Engineer: A tryptophan sits on a helix at this site on the Holliday junction resolvase RusA, with strands and loops nearby. The binder is an antibody Fv, numbered sequentially along each chain.

The target is: MEKFGFVVAGRPVPAQRMTQKSKWTKRARKSLQYQRDIAWLWKKASKGKKLKGDLKLSCEFYFNDKRHGDLSNLVKAVEDGLQYANAFDNDKQIKRYGKTGIFFDDEPRVVIRIEEI

The starting design is: VH: EVQLQESGPSLVKPSQTLSLTCSVTGDSVSSKGWSWIRKFPGNKLEYMGYIKDKRDTFYHPSLKSRISITRDTSKNQYYLQLNSVTTEDTATYYCASIRLDVWGAGTTVTVSS VL: DIVLTQSPATLSVTPGDSVSLSCRASQSVDFELHWYQQKSHESPRLLIKYVAISMSGIPSRFSGSGSGTDFTLSINSVETEDFGMYFCQQRQGPSRTFGGGTKLEIK

Predicted starting complex, target first:
């Protein structure tokens, strides 16, 4: 039973939809960079392990102000980053969420945990 | 750019009170929390405590009866007071941001008769 | 109090060697495990926060890893500027304890 966790520093960035070319391109680049940061830290924490079977994902998002994106889009950014890192074959493997939500303190970050169930 | 500078005596007699000042530049002392750390001879570090605001302080349990950390927003400074010192309080004292990502240069204090 | 035990106390190496420094916590510190470097006559410097996040300007040869109670700072191909003391620190508990340190010295 495999269990991994890691932290990604900085203000959490939600997944973006392509709706306006110039505006969404800048936001899309920021979102993709955040997902690459997630992928890099996953590879360090897991040594590139690929998780198999059913998975439980926990995402604690920390913000230093009340202006934040939707939780669903924040979780999607983590799932997309993990998929980019080949942490799993398909996000349908994620059957449950653990401790997941938006929290507030003075250091923006996300705490990510993923485990086989 | 945040900079921290310790000041105070380099020599204190046993049973006296050690008082140190940390001067903060590049940020307001009220905008975040601030710490005191010391390094003993033999390269051991001790986290002494922090101040975030008037009601949000922490002191290491071994020092709780002797230590006080305060701040002065008008001077942009925060302070360490350590009462009833002994030779075992001889150390290099550092001020630092509460996340320990910015440190002062340190000041060595010897407690000796 | 959460106790951090660092081993070895001293590591004697030749520049170019790769090394691993161990930090073991007496109980889980979650992800609040941070690494500091202190060279002679300098203040400590934060190298790595939250187990594995390198601070800006830290050479890529430094990396952190670990889980639960066991943590490692790795230095790939030690350079002469890397010699000095290395400390782990936990910030899970309010006492924010440091480990006893590992001295990295030239063989």
């Amino acid at each position: 039973m495999e269990k991994f966790g890691f932290v990604v520093a900085g203000r959490p960035v939600p997944a973006q939809r392509m709706t306006q070319k110039s505006k969404w391109t800048k936001r899309a680049r920021k979102s993709l960079q955040y997902q690459r940061d997630i992928a890099w830290l996953w590879k360090k924490a897991s040594k590139g392990k690929k998780l198999k079977g059913d998975l439980k994902l926990s995402c604690e998002f920390y913000f230093n102000d009340k202006r934040h994106g939707d939780l669903s889009n924040l979780v999607k950014a983590v799932e997309d980053g993990l998929q980019y890192a080949n942490a799993f074959d398909n996000d349908k493997q994620i059957k449950r969420y653990g401790k997941t939500g938006i929290f507030f303190d003075d250091e923006p970050r996300v705490v990510i945990r993923i485990e086989e169930i | 750019e945040v900079q921290l500078q310790e000041s105070g005596p380099s020599l204190v007699k046993p049973s006296q009170t050690l008082s140190l000042t940390c001067s903060v530049t590049g940020d307001s002392v009220s905008s975040k929390g601030w710490s005191w750390i010391r390094k003993f001879p033999g390269n051991k570090l001790e986290y002494m405590g922090y101040i975030k605001d008037k009601r949000d302080t922490f002191y290491h349990p071994s020092l709780k009866s002797r230590i006080s950390i305060t701040r002065d927003t008008s001077k942009n400074q925060y302070y360490l007071q350590l009462n009833s010192v002994t030779t075992e309080d001889t150390a290099t004292y550092y001020c630092a941001s509460i996340r320990l990502d910015v440190w002062g240069a340190g000041t060595t204090v010897t407690v000796s008769s | 109090d959460i106790v951090l035990t660092q081993s070895p106390a001293t590591l004697s190496v030749t520049p170019g060697d790769s090394v691993s420094l161990s930090c073991r916590a007496s109980q889980s510190v979650d992800f609040e495990l941070h690494w500091y470097q202190q060279k002679s006559h300098e203040s400590p410097r934060l190298l790595i926060k939250y187990v594995a996040i390198s601070m800006s300007g830290i050479p890529s040869r430094f990396s952190g890893s670990g889980s639960g109670t066991d943590f490692t700072l790795s230095i790939n191909s030690v350079e002469t500027e890397d010699f000095g003391m290395y400390f782990c620190q936990q910030r899970q508990g309010p006492s924010r304890t440091f480990g006893g340190g590992t001295k990295l010295e030239i063989k």

Analyst: Every structure and effect here is a model's prediction, likely but unverified by measurement.

Engineer: The first step changes heavy arginine 99 to histidine and light phenylalanine 31 to tryptophan. The arginine rests against target Glu107, the phenylalanine against target Gly5, Phe6, Val7 and Val111. Does association weaken or strengthen?

Analyst: It is predicted to weaken sharply, so the start remains the baseline. The model cannot place the binder reliably, leaving no contacts to explain why.

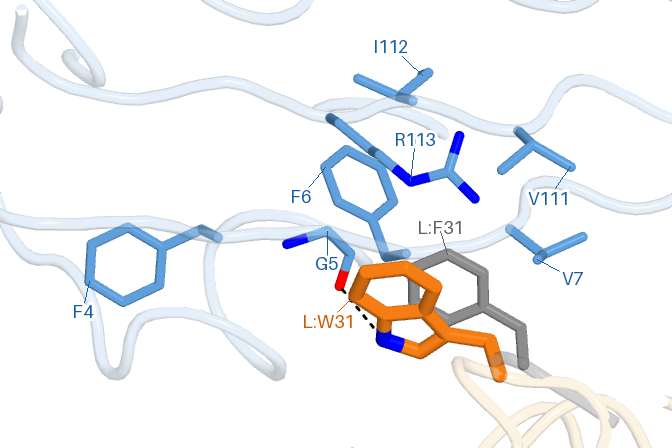
Light phenylalanine 31 to tryptophan near target Gly5, Phe6, Val7 and Val111, with the old side chain gray, the new orange and the target blue. Throughout, dashed lines are the polar contacts of just the one model drawn; the description keeps to bonds found in a majority of the models.

Engineer: Take heavy lysine 32 to asparagine and light alanine 52 to tyrosine. The lysine has no lasting contact; the alanine makes a backbone hydrogen bond with target Lys44. Does this outperform the baseline?

Analyst: Yes, in the prediction, and it becomes the baseline. Light Tyr52 lies against target Phe6, Leu41, Lys44 and Ala45, although light Ile53 leaves target Val7 and Val8. Heavy Asn32 makes no stable contact. A ring spanning strand and helix plausibly buries more nonpolar surface, but neither mutation is tested alone.

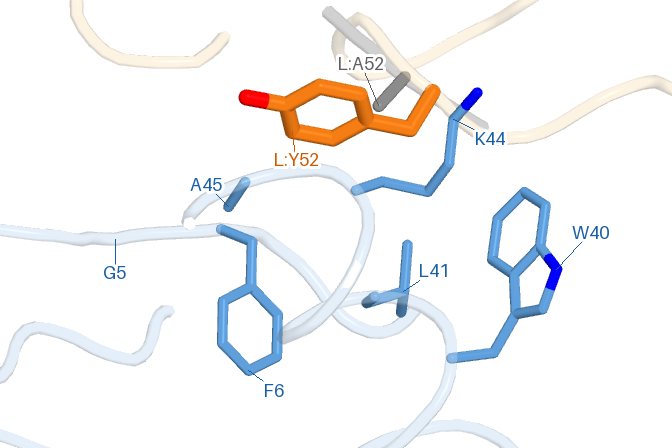
Light alanine 52 to tyrosine near target Phe6, Leu41, Lys44 and Ala45.

Engineer: Judge heavy isoleucine 98 to leucine with light isoleucine 53 to threonine. The first grazes target Asp106; the second contacts target Ala9 and Leu41. Does binding drop?

Analyst: No, predicted binding climbs, and both mutations carry forward. Heavy Leu98 has no settled contact, light Thr53 skims target Val7 and Leu41, and light Tyr50 gains target Ala9. Perhaps the smaller threonine lets that ring settle closer.

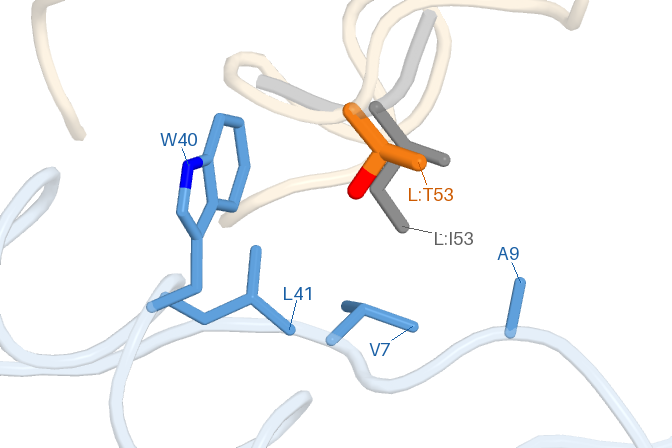
Light isoleucine 53 to threonine near target Val7, Ala9 and Leu41.

Engineer: Now light aspartate 30 to leucine and light phenylalanine 31 to isoleucine. The aspartate forms a salt bridge with target Arg113, and the ring covers the target's strands. Weaker or stronger?

Analyst: Much weaker, by prediction; the baseline stays. No dependable pose emerges. Losing both a charge pair and a flat aromatic face could be responsible.

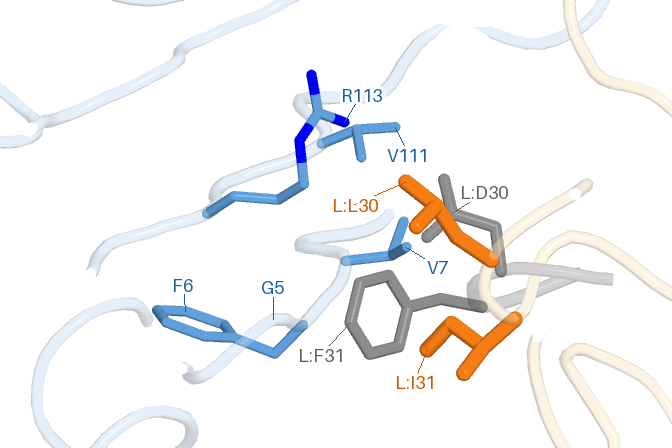
Light aspartate 30 to leucine and phenylalanine 31 to isoleucine near target Phe6, Val7 and Arg113.

Engineer: Consider heavy lysine 52 to tryptophan, light tyrosine 50 to phenylalanine and light tyrosine 52 to asparagine. The lysine pairs with target Asp106, Tyr50 touches target Val7, Ala9 and Arg109, and Tyr52 spans strand and helix. Does this beat the baseline?

Analyst: No, it is predicted to fall far short and is discarded. The binder shifts. Heavy Trp52 meets target Asn64 and Phe104 through Asp106, and light Arg91 pairs with target Glu107. However, light Phe50 loses target Ala9 and light Asn52 holds nothing consistently. The new contacts apparently cannot replace the old.

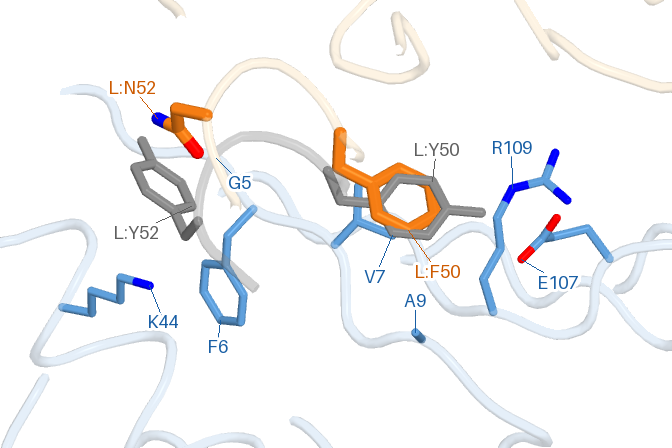
Light tyrosine 50 to phenylalanine and tyrosine 52 to asparagine near target Val7, Ala9, Lys44 and Arg109.

Engineer: Judge heavy lysine 52 to arginine with light threonine 53 to methionine. The lysine bridges to target Asp106; the threonine brushes target Val7 and Leu41. Does binding fall?

Analyst: Yes, predicted binding falls steeply, so the baseline holds. In a shifted pose, heavy Arg52 touches target Asp105 and light Met53 touches target Leu41. Light Arg91 and Arg96 gain salt bridges, but light Asp30 nears the like-charged target Glu60, light Tyr50 loses target Ala9, and light Tyr52 loses target Lys44 and Ala45. The longer side chains may displace those rings.

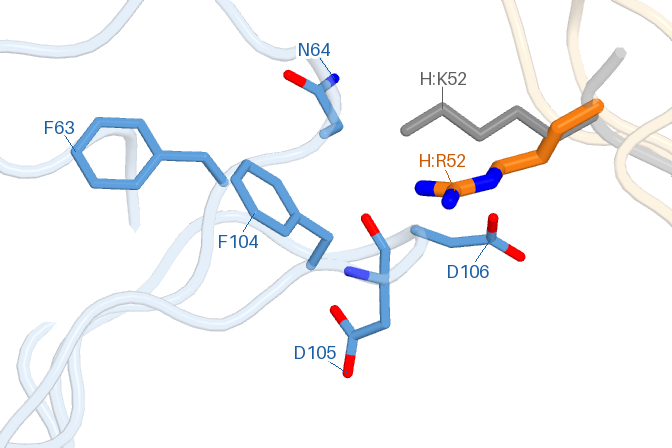
Heavy lysine 52 to arginine near target Asp105 and Asp106, with the old binder laid onto the new pose.

Engineer: What about heavy aspartate 53 to serine, heavy leucine 100 to glycine and light aspartate 30 to glutamate? Only the last has a steady partner, target Arg113. Does association weaken or strengthen?

Analyst: It strengthens in the model, and all three join the baseline. Heavy Ser53 hydrogen-bonds to target Asp106 through backbone and side chain, while heavy Lys52 loses its bridge there. Light Glu30 keeps the salt bridge, and heavy Gly100 stays out of contact. A neutral donor probably suits this acidic loop better than aspartate, though credit cannot be separated.

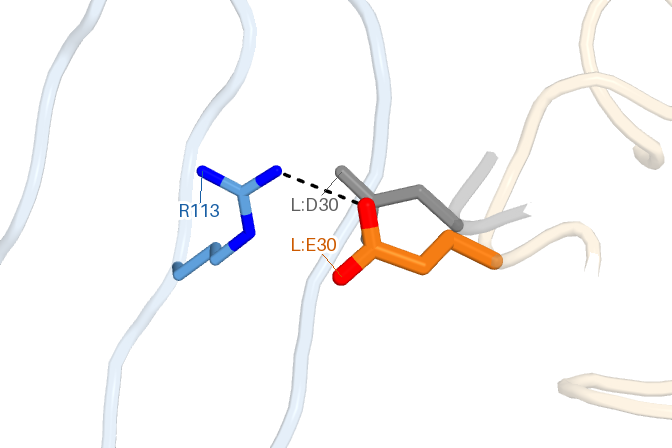
Light aspartate 30 to glutamate beside target Arg113.

Engineer: Take light glutamate 30 to leucine, phenylalanine 31 to tryptophan and tyrosine 52 to threonine. These currently engage target Arg113, the strands and the helix, respectively. Is this superior?

Analyst: No, it is predicted to be far inferior and is dropped. Light Leu30 finds no partner, Trp31 retains only target Gly5 and Val7, and Thr52 only target Lys44, with a backbone hydrogen bond. Eroding three contact points together probably explains it.

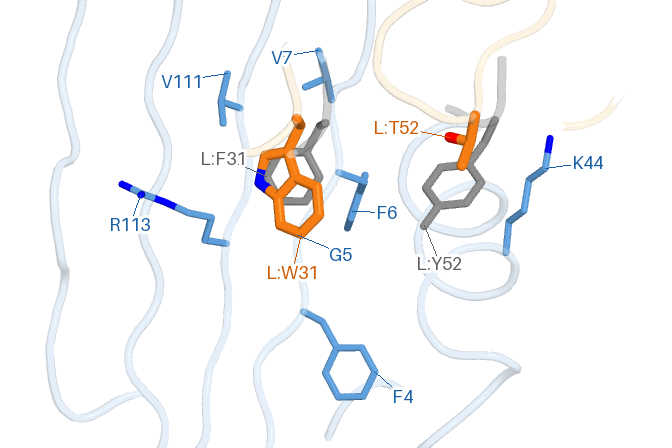
Light phenylalanine 31 to tryptophan and tyrosine 52 to threonine near target Gly5, Val7 and Lys44.

Engineer: Judge light glutamate 30 to histidine with light threonine 53 to aspartate. One pairs with target Arg113; the other skims target Val7 and Leu41. Does binding drop?

Analyst: Yes, predicted binding drops, and the baseline stands. Light His30 only grazes the arginine, and light Asp53 sits against target Leu41, which light Tyr52 loses. The missing salt bridge and a charge beside nonpolar surface may both cost something.

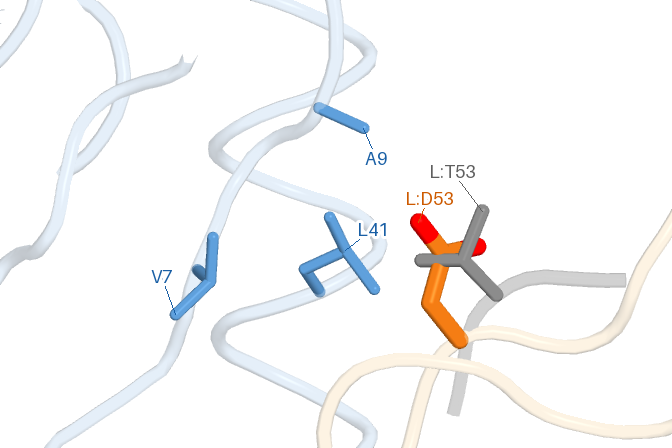
Light threonine 53 to aspartate near target Val7, Ala9 and Leu41.

Engineer: Now heavy arginine 99 to histidine with light phenylalanine 31 to proline. The arginine touches target Glu107 and hydrogen-bonds to target Asp106's backbone; the ring covers the strands. Stronger or weaker?

Analyst: The prediction is far weaker, so neither is kept. Heavy His99 hydrogen-bonds to target Glu107, but light Pro31 reaches only target Val7. Light Glu30 loses its bridge and light Tyr52 loses target Leu41. Proline offers less surface and may distort its loop.

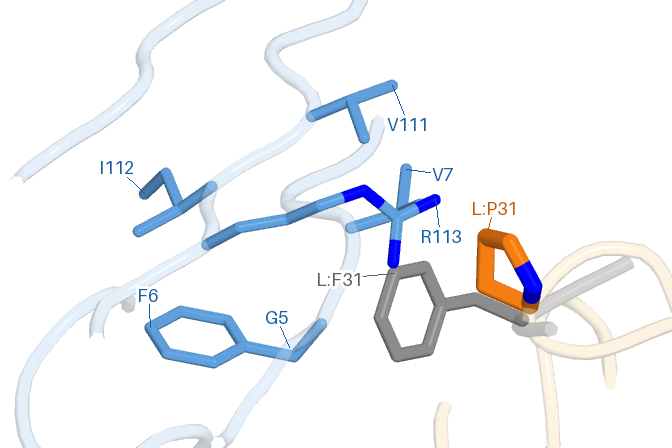
Light phenylalanine 31 to proline near target Phe6, Val7 and Val111.

Engineer: Consider heavy glycine 33 to aspartate and light threonine 53 to isoleucine. The glycine grazes target Asp106, the threonine target Val7 and Leu41. Does this outperform the baseline?

Analyst: No, it underperforms heavily in the model and is set aside. Heavy Asp33 lands near target Asp106, and heavy Ser53 loses its hydrogen bonds. Light Ile53 touches target Ala9, which light Lys49 loses. Repulsion between the aspartates is a likely contributor.

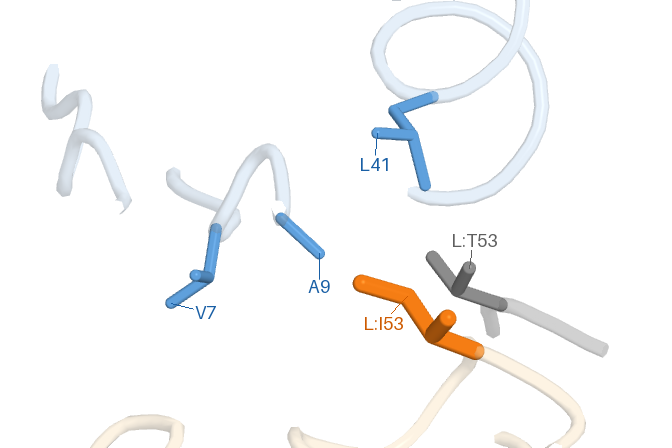
Light threonine 53 to isoleucine near target Val7, Ala9 and Leu41.

Engineer: Judge heavy serine 53 to lysine, light lysine 49 to leucine and light tyrosine 50 to valine. The serine bonds to target Asp106 and the lysine touches target Ala9. The tyrosine contacts target Val7, Ala9 and Arg109 and hydrogen-bonds to target Glu107. Does binding decline?

Analyst: Yes, predicted binding declines sharply; the baseline stays. Heavy Lys53 merely brushes target Asn64 and Asp106, although heavy Lys52 now touches the latter. Light Leu49 skims target Ala9, Val50 keeps only target Val7, and Phe31 loses target Val111. Lost hydrogen bonds and ring packing probably add up.

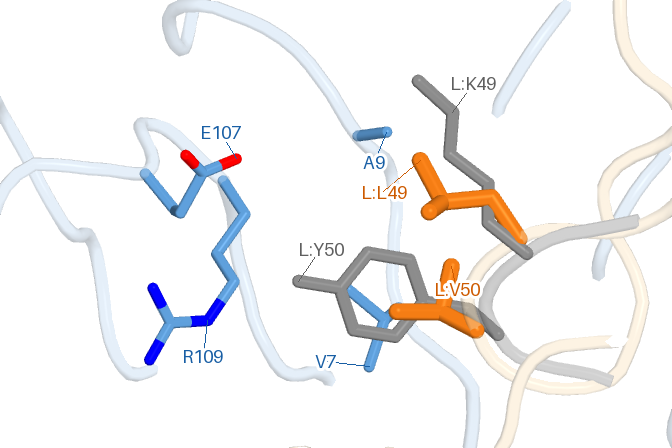
Light lysine 49 to leucine and tyrosine 50 to valine near target Val7, Ala9, Glu107 and Arg109.

Engineer: Take heavy serine 31 to asparagine and heavy asparagine 32 to glutamine. The serine has no regular partner; the asparagine grazes target Asp106. Does association weaken or strengthen?

Analyst: Neither, by prediction, so the baseline is retained. Contacts are essentially unchanged, suggesting these peripheral positions tolerate polar swaps.

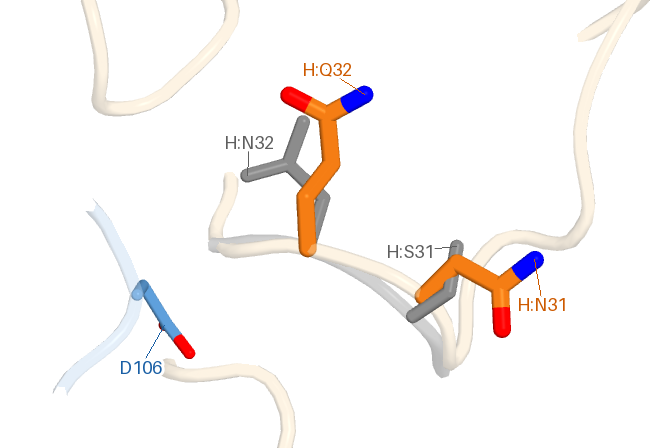
Heavy serine 31 to asparagine and asparagine 32 to glutamine near target Asp106.

Engineer: Now heavy leucine 98 to alanine, light phenylalanine 31 to tyrosine and light tyrosine 52 to alanine. These rest on target Asp106, the strands and the helix, respectively. Is this better?

Analyst: No, predicted binding is much poorer, and none is kept. Heavy Ala98 loses contact. Light Tyr31 hydrogen-bonds to target Gly5's backbone but loses target Val111, while light Ala52 makes only a backbone hydrogen bond with target Lys44. Light Glu32 gains a salt bridge with target Arg109, apparently too little to offset the lost packing.

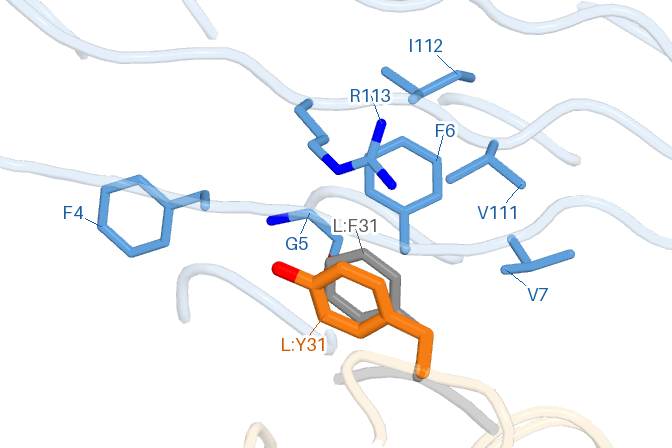
Light phenylalanine 31 to tyrosine near target Gly5, Phe6, Val7 and Val111.

Engineer: Judge heavy asparagine 32 to arginine with heavy arginine 99 to asparagine. The first brushes target Asp106; the second bonds to its backbone and touches target Glu107. Does binding drop?

Analyst: No, predicted binding holds about steady, and the baseline stays. Heavy Arg32 grazes target Asp106 and heavy Asn99 grazes target Glu107. A new backbone hydrogen bond between heavy Gly33 and target Asp106 may compensate.

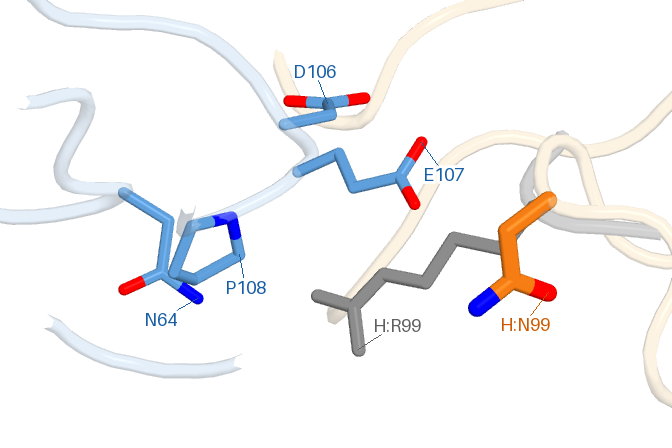
Heavy arginine 99 to asparagine near target Asp106 and Glu107.

Engineer: Which design is best overall?

Analyst: The step seven baseline, predicted to bind far better than the start, with a confidently modelled interface. It carries heavy Asn32, Ser53, Leu98 and Gly100, and light Glu30, Tyr52 and Thr53.

Its sequence is: VH: EVQLQESGPSLVKPSQTLSLTCSVTGDSVSSNGWSWIRKFPGNKLEYMGYIKSKRDTFYHPSLKSRISITRDTSKNQYYLQLNSVTTEDTATYYCASLRGDVWGAGTTVTVSS VL: DIVLTQSPATLSVTPGDSVSLSCRASQSVEFELHWYQQKSHESPRLLIKYVYTSMSGIPSRFSGSGSGTDFTLSINSVETEDFGMYFCQQRQGPSRTFGGGTKLEIK

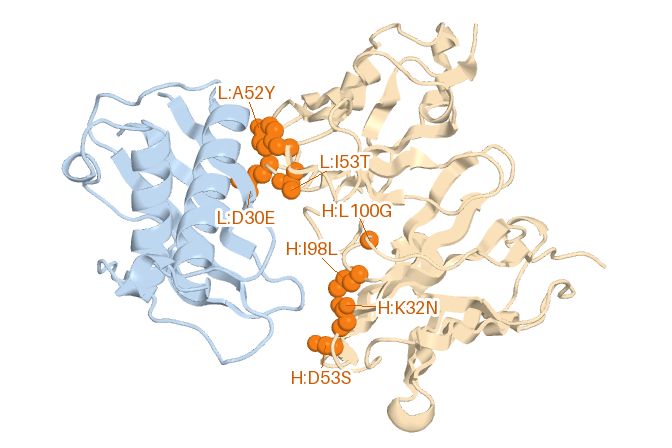
The final complex, with the target pale blue, the binder pale orange and side chains that differ from the start as orange spheres.

Engineer: What does this target want?

Analyst: The predictions favor three light-chain rings: Phe31 on the target's strands, Tyr50 across target Val7, Ala9, Glu107 and Arg109, and Tyr52 between target Phe6 and the helix. They also favor an acid at light 30 facing target Arg113, and a small, neutral threonine at light 53. At the target's acidic loop, they favor a small hydrogen-bond donor at heavy 53 and leucine at heavy 98 against Asp106, with light Arg91 pairing with Glu107. Heavy Arg99 contacts that loop too but appears replaceable in some combinations.

They argue against shrinking the rings, replacing light Phe31 even with another aromatic, enlarging heavy 52, or placing an acid beside target Asp106. Because every step combines mutations, each preference remains an inference.